The target is the bacterial protein/nucleic acid deglycase HchA: MNILMVLTSHDKLGDTGKKTGFWLEEFAAPYYAFLDAGVNITIASPAGGQPPLDPSSDTPDAQTKDTKRFKEDSEAQERLATTKKLADMKAEDFDSVFYPGGHGPMWDLAVDKNSIELIETFIKQDKPVAFVCHSPAALKNVKIDSEYLVKGKTVTGFSNTEEEAVQLTDVVPFLLEDVLKANGGNYEKSSDWESFVVEDGLLITGQNPASSEEAAKRLMAKIQA

The starting design is a 63-residue minibinder: QHRDESEETEEERELRMQIMAAAQRMARDADGGGPDPSEIMALMWLMNRLQKAIAENEERRRR

Folding the sequences together gives this model.
């Protein structure tokens, strides 16, 4: 079983002067769920090399079991520091793809032509795709047969209420919930910060960081089905 | 054997300590621009994780 993980290369939180990137739990939980299941993992980002990490996702006071494991895992750290360039990835080499979130994907992966074409190719090859938190932004411009991939599908992602709670409604380039709905998705959510994963055919989406492990487990179960 | 809800697990105690430390960090890092959004996110998720841990401990005790 071969799974591709795609991380953002974007590090600027709009015009705020603050940094953003991927959220560490959303990489670590899926990574170890895959690793412990014997999956061959490849990690890519648009720029290659070290993807930018949201600094607040890796503080001593905000650790999970998986982020603690990652901090002691020099091999995993090296793999994350040397991500492949997204443009070099071919869908035929993998059984599926997992997109960790954080705010970064809203800016780069939503419009990255290599990401868009990769997702479209996975779907055309009858392979599942998974996204958590803000990474469903990568679906914004994805189309199959001239229709938005999300049209008529149950989907989730970082909600408008979660975005308002973190005071970024006026900073993000678009509201993810609104875009998923506008593109014809049947958007669903749970309470803020609760684990919530939906699966509709080949499309698996999770609402927030708490959803990361479940989304990874659902992806592996879908490949084996 | 019945357990009192005031008897916290190690996980609950760790989350409470993390919440306190995260709130203190956010207060120290706040300036004229207000709290850091990513620190808000980390804190809110910690609070939810504590609520979930409490609920799961309560459910385990009822089994």

The binder meets HchA with two helices and the loop between them. Helix 1 lies along the target's Thr59 to Lys68 stretch, while helix 2 faces a largely hydrophobic patch that includes Trp23, Phe158, Val166 and Trp193. All structures and outcomes here come from computation, and none has been tested experimentally. Each design is compared with its parent, the best design up to that point.

## Position 25

Is predicted binding enhanced by R25D? No, it is greatly diminished. In the parent, Arg25 on helix 1 rests against the target's Thr59 and forms a salt bridge with Asp61. The mutant has no reliable bound structure, plausibly because aspartate turns that attraction into repulsion.

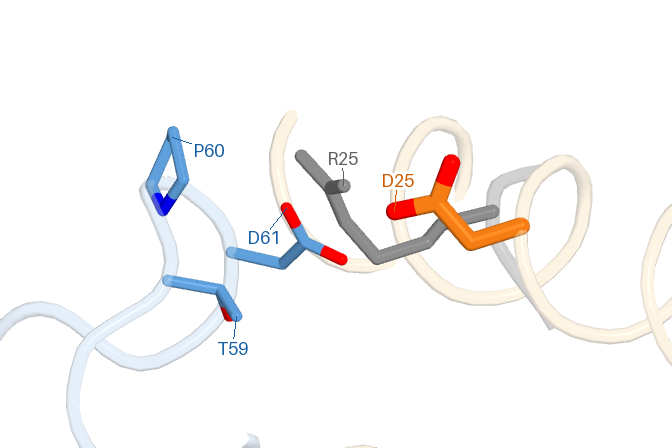
R25D is shown near Thr59, Pro60 and Asp61, with the old side chain gray, the new one orange and target residues blue. Here and below, any dashes link polar atoms that lie close in one sampled model; the discussion ignores those that don't recur across predictions.

## Position 22

Does A22V leave the modelled affinity intact? No, it drops. The backbone of Ala22, on helix 1, hydrogen-bonds to the target's Asp61. Valine touches Asp61 but loses that bond, although the binder's Trp45 gains contact with the target's Trp23. A branched side chain may be too bulky for so close an approach.

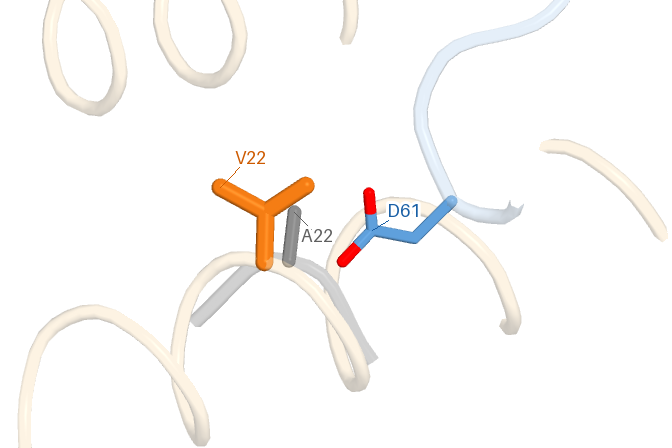
A22V is shown beside the target's Asp61.

## Positions 18 and 42

How do Q18K and A42F together change predicted binding? They erode it severely. In the parent, Gln18 on helix 1 lies against the target's Asp61 and hydrogen-bonds to the Gln63 backbone, while Ala42 on helix 2 touches Trp23. No dependable complex emerges. Lysine may fail to reproduce the hydrogen bond, or the rigid phenyl ring may not fit, but their effects cannot be separated.

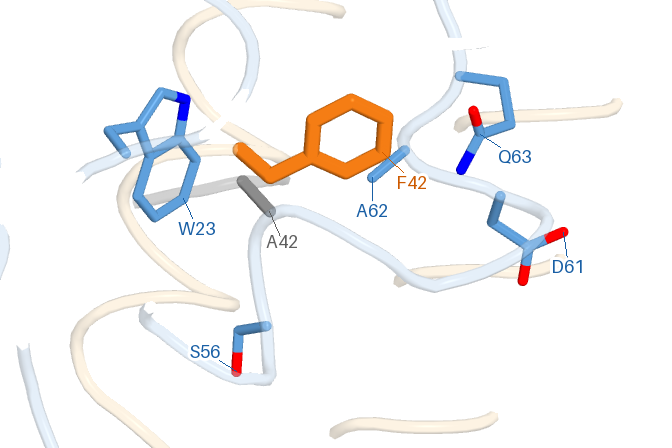
A42F is shown with the target's Trp23, Ser56, Asp61, Ala62 and Gln63.

## Position 36

How should D36Q rank against the parent in predicted binding? Far below it. Asp36, in the binder's loop, forms a salt bridge with the target's Lys18. Glutamine is polar but neutral, and losing the charge may explain why this design cannot be placed on the target with confidence.

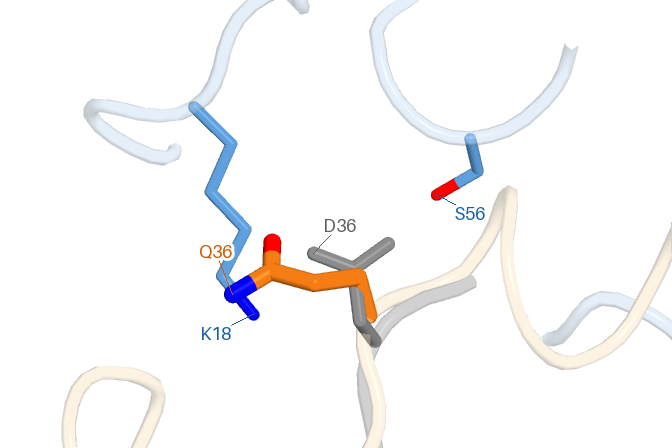
D36Q is shown near the target's Lys18 and Ser56.

## Positions 36 and 49

Do D36S and R49L make the modelled association less stable? Yes, much less, and the binding mode becomes uncertain. Serine gives up the salt bridge to the target's Lys18, while leucine on helix 2 cannot make Arg49's hydrogen bond to the Gln63 backbone. Either could matter, though the result agrees with D36Q in suggesting a need for negative charge at 36.

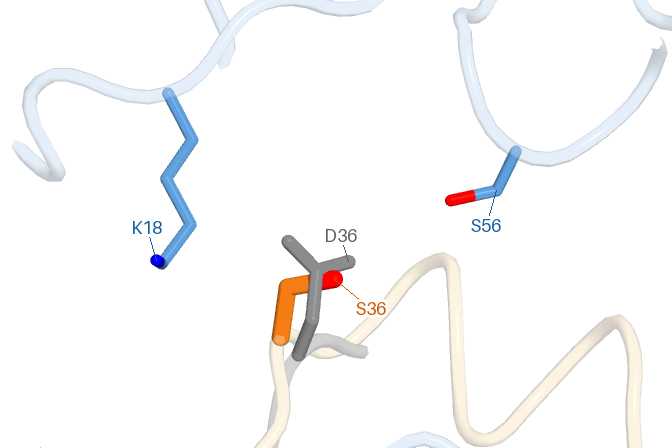
D36S is shown near the target's Lys18 and Ser56.

## Positions 34 and 41

Does predicted binding rise after G34D and M41L? Yes, it rises. Loop position 34 makes no lasting target contact before or after. On helix 2, Leu41 keeps methionine's contacts with the target's Trp23, Phe158, Val166 and Trp193, but not Pro209. The binder's Gln18 gains a hydrogen bond to the Asp61 backbone, Ala22 loses its bond to Asp61, and Trp45 trades Ala210 for Trp23.

The less flexible leucine may suit this hydrophobic pocket, but neither mutation can be credited alone. Both are carried forward.

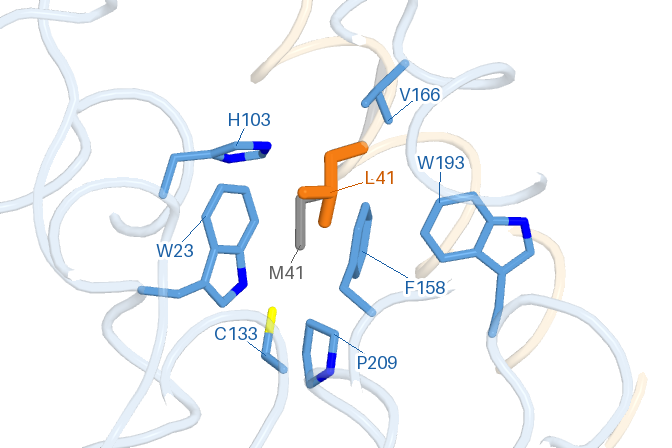
M41L is shown among the target's Trp23, His103, Cys133, Phe158, Val166, Trp193 and Pro209.

## Positions 41 and 44

Do L41V and M44Q enhance computed binding? No, they diminish it sharply, leaving no convincing complex. In the parent, Leu41 occupies the hydrophobic pocket and Met44, a turn further along helix 2, lies against the target's Trp193. Valine is shorter and glutamine more polar, so either or both could weaken this nonpolar surface.

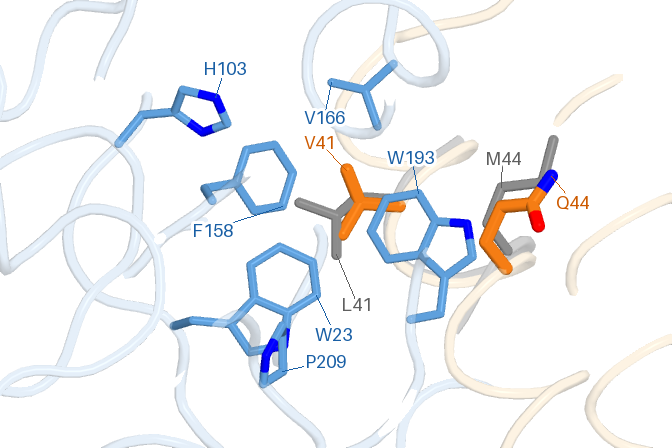
L41V and M44Q are shown with the target's Trp23, His103, Phe158, Val166, Trp193 and Pro209.

## Position 14

Does E14R leave the predicted affinity intact? Yes, essentially. Glu14 on helix 1 pairs with the target's Lys68, whereas arginine finds no regular partner. The binder's Arg49 also loses its hydrogen bond to Gln63. Both interactions therefore seem dispensable, but with no gain the parent stays.

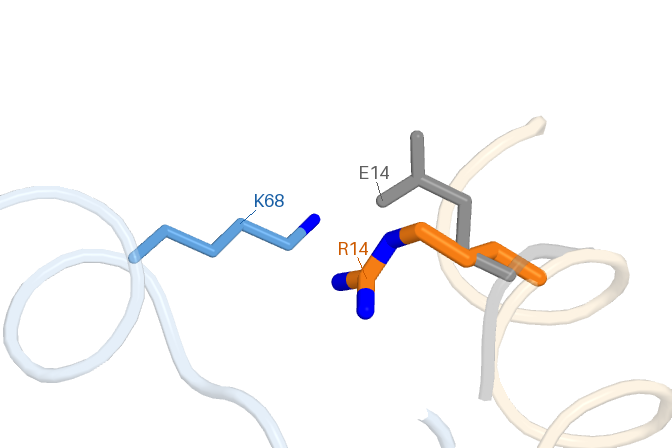
E14R is shown near the target's Lys68.

## Position 40

What does I40L do to modelled binding? It boosts it. Both side chains, early in helix 2, sit against the target's Val166 and Gln167, and the binder's Trp45 moves from Trp23 back to Ala210. These contacts do not explain the gain, though leucine generally favors a helix more than isoleucine does. Leu40 joins the parent.

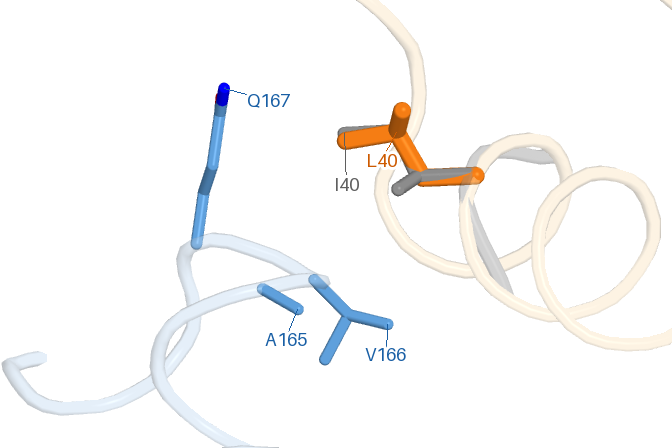
I40L is shown beside the target's Ala165, Val166 and Gln167.

## Positions 21 and 22

Where does a design with A21I and A22R rank in predicted binding? Far below the parent, with no trustworthy bound arrangement. Both alanines on helix 1 lie against the target's Asp61. Arginine might seem a good partner for that acid, but as with A22V, added bulk probably obstructs the helix. The blame could fall on either mutation.

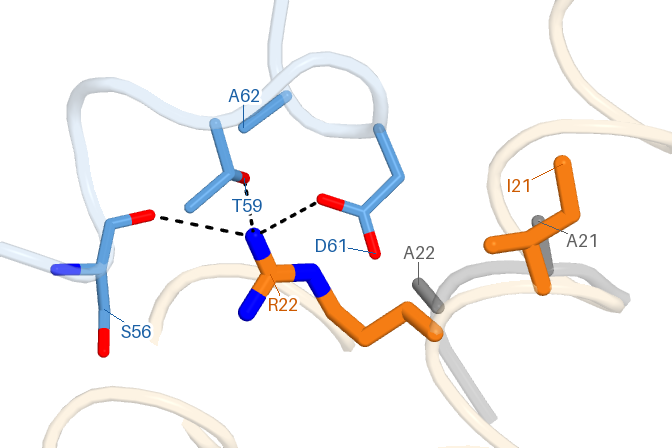
A21I and A22R are shown with the target's Ser56, Thr59, Asp61 and Ala62.

## Positions 39 and 48

Do E39L and N48K make the computed association less stable? Yes, they do. Both lie on helix 2, where position 39 only grazes the target's Ser56 either way. Asn48 touches Trp193 and hydrogen-bonds to its backbone; lysine keeps the contact but exchanges the bond for a salt bridge with Glu194.

Elsewhere, the binder's Gln18 switches a backbone partner from Asp61 to Ala62, and Asp36 loses its bridge to Lys18. That loss may outweigh the new pairing.

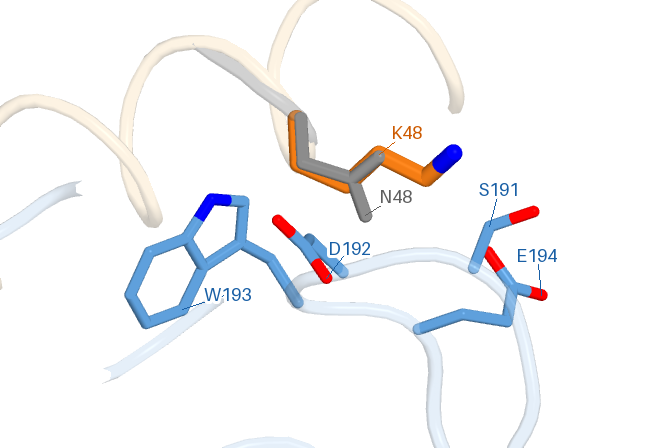
N48K is shown beside the target's Ser191, Asp192, Trp193 and Glu194.

## Positions 48 and 52

Does predicted binding rise after N48R and K52I? No, it stays about flat. Arg48 still touches the target's Trp193 and replaces asparagine's hydrogen bond with a salt bridge to Glu194. A turn along helix 2, Ile52 gives up Lys52's bridge to that same glutamate. The gains and losses may simply cancel, and the parent is retained.

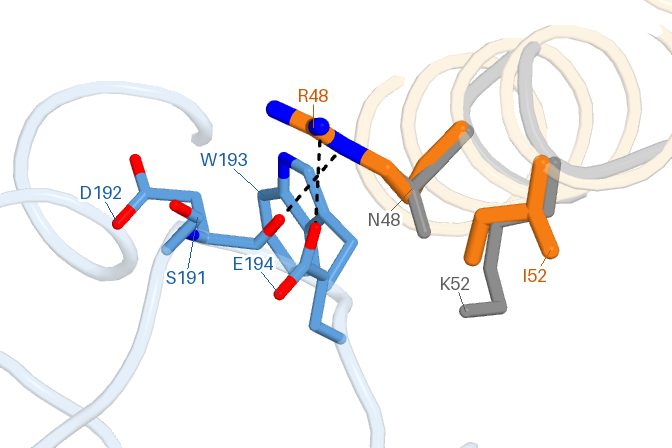
N48R and K52I are shown with the target's Ser191, Asp192, Trp193 and Glu194.

## Position 49

Is modelled binding enhanced by R49P? No, it is greatly diminished, and the complex becomes uncertain. Arg49 only brushes the target's Gln63 and Thr64 in this parent, so lost contacts explain little. More likely, proline, which lacks a backbone NH, distorts helix 2.

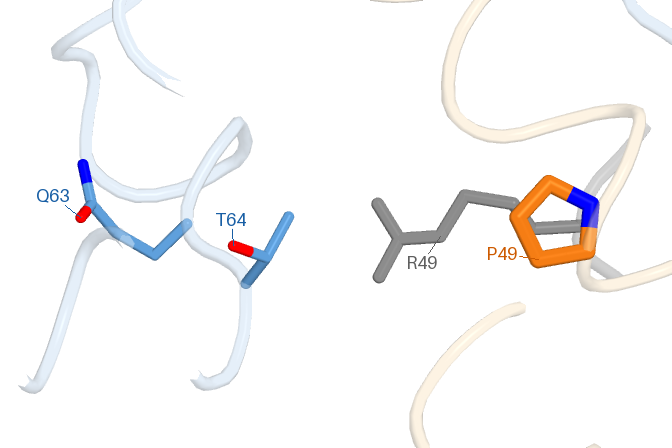
R49P is shown near the target's Gln63 and Thr64.

## Position 34

Does D34E leave the computed affinity intact? Yes, it is about the same. Either acid in this loop position makes only glancing contact with the target's Gln167, so the extra length appears to matter little. Asp34 stays.

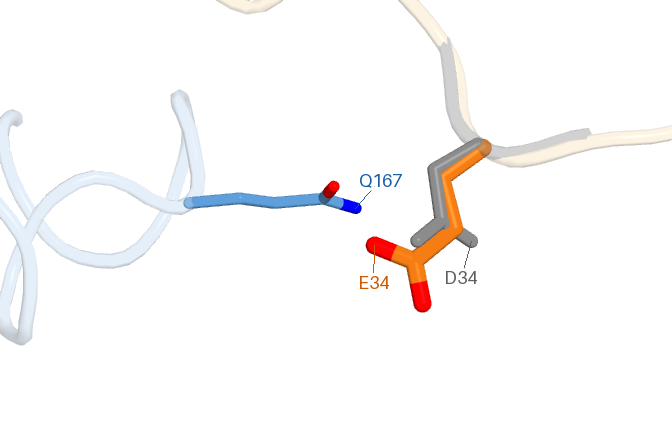
D34E is shown near the target's Gln167.

## Position 42

How does A42L change predicted binding? It boosts it. Leucine on helix 2 keeps alanine's contact with the target's Trp23 and also reaches Ala62, probably filling spare room. The binder's Trp45 again trades Ala210 for Trp23, and Asn48 loses its hydrogen bond to Trp193. Leu42 is kept. Evidently this position accepts some bulk, so the earlier design with A42F may have suffered from the ring's size and shape, or from Q18K.

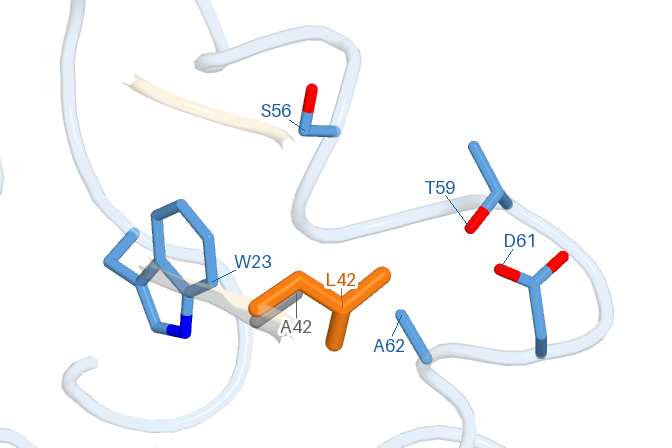
A42L is shown with the target's Trp23, Ser56, Thr59, Asp61 and Ala62.

## What HchA asks of a binder

The best design carries G34D, I40L, M41L and A42L, and is predicted to bind far better than the start, with a confidently modelled interface: QHRDESEETEEERELRMQIMAAAQRMARDADGGDPDPSELLLLMWLMNRLQKAIAENEERRRR

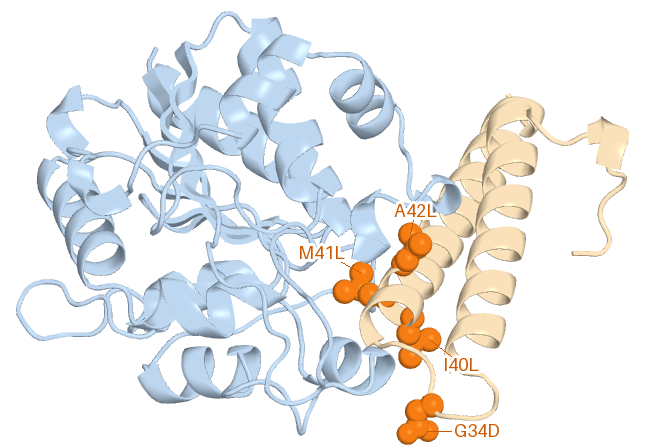
The final complex shows the target in pale blue, the binder in pale orange and side chains that differ from the start as orange spheres.

The predictions favor a hydrophobic face on helix 2: leucine at 40 against the target's Val166 and Gln167, at 41 among Trp23, Phe158, Val166 and Trp193, and at 42 against Trp23 and Ala62. The binder's Met44 and Trp45 extend this face, though neither is tested alone.

Around it, they favor Arg25 paired with the target's Asp61, Asp36 paired with Lys18, and a small residue at 22. Ala21 and the hydrogen-bonding Gln18 are worth keeping, on the weaker evidence of double mutants. Positions 14 and 34 look more tolerant, and a new salt bridge from 48 to the target's Glu194 brings no net gain in the designs tried.

The predictions argue against an acid at 25, a neutral residue at 36, bulk at 22, shortening Leu41 while making 44 polar, and proline within helix 2.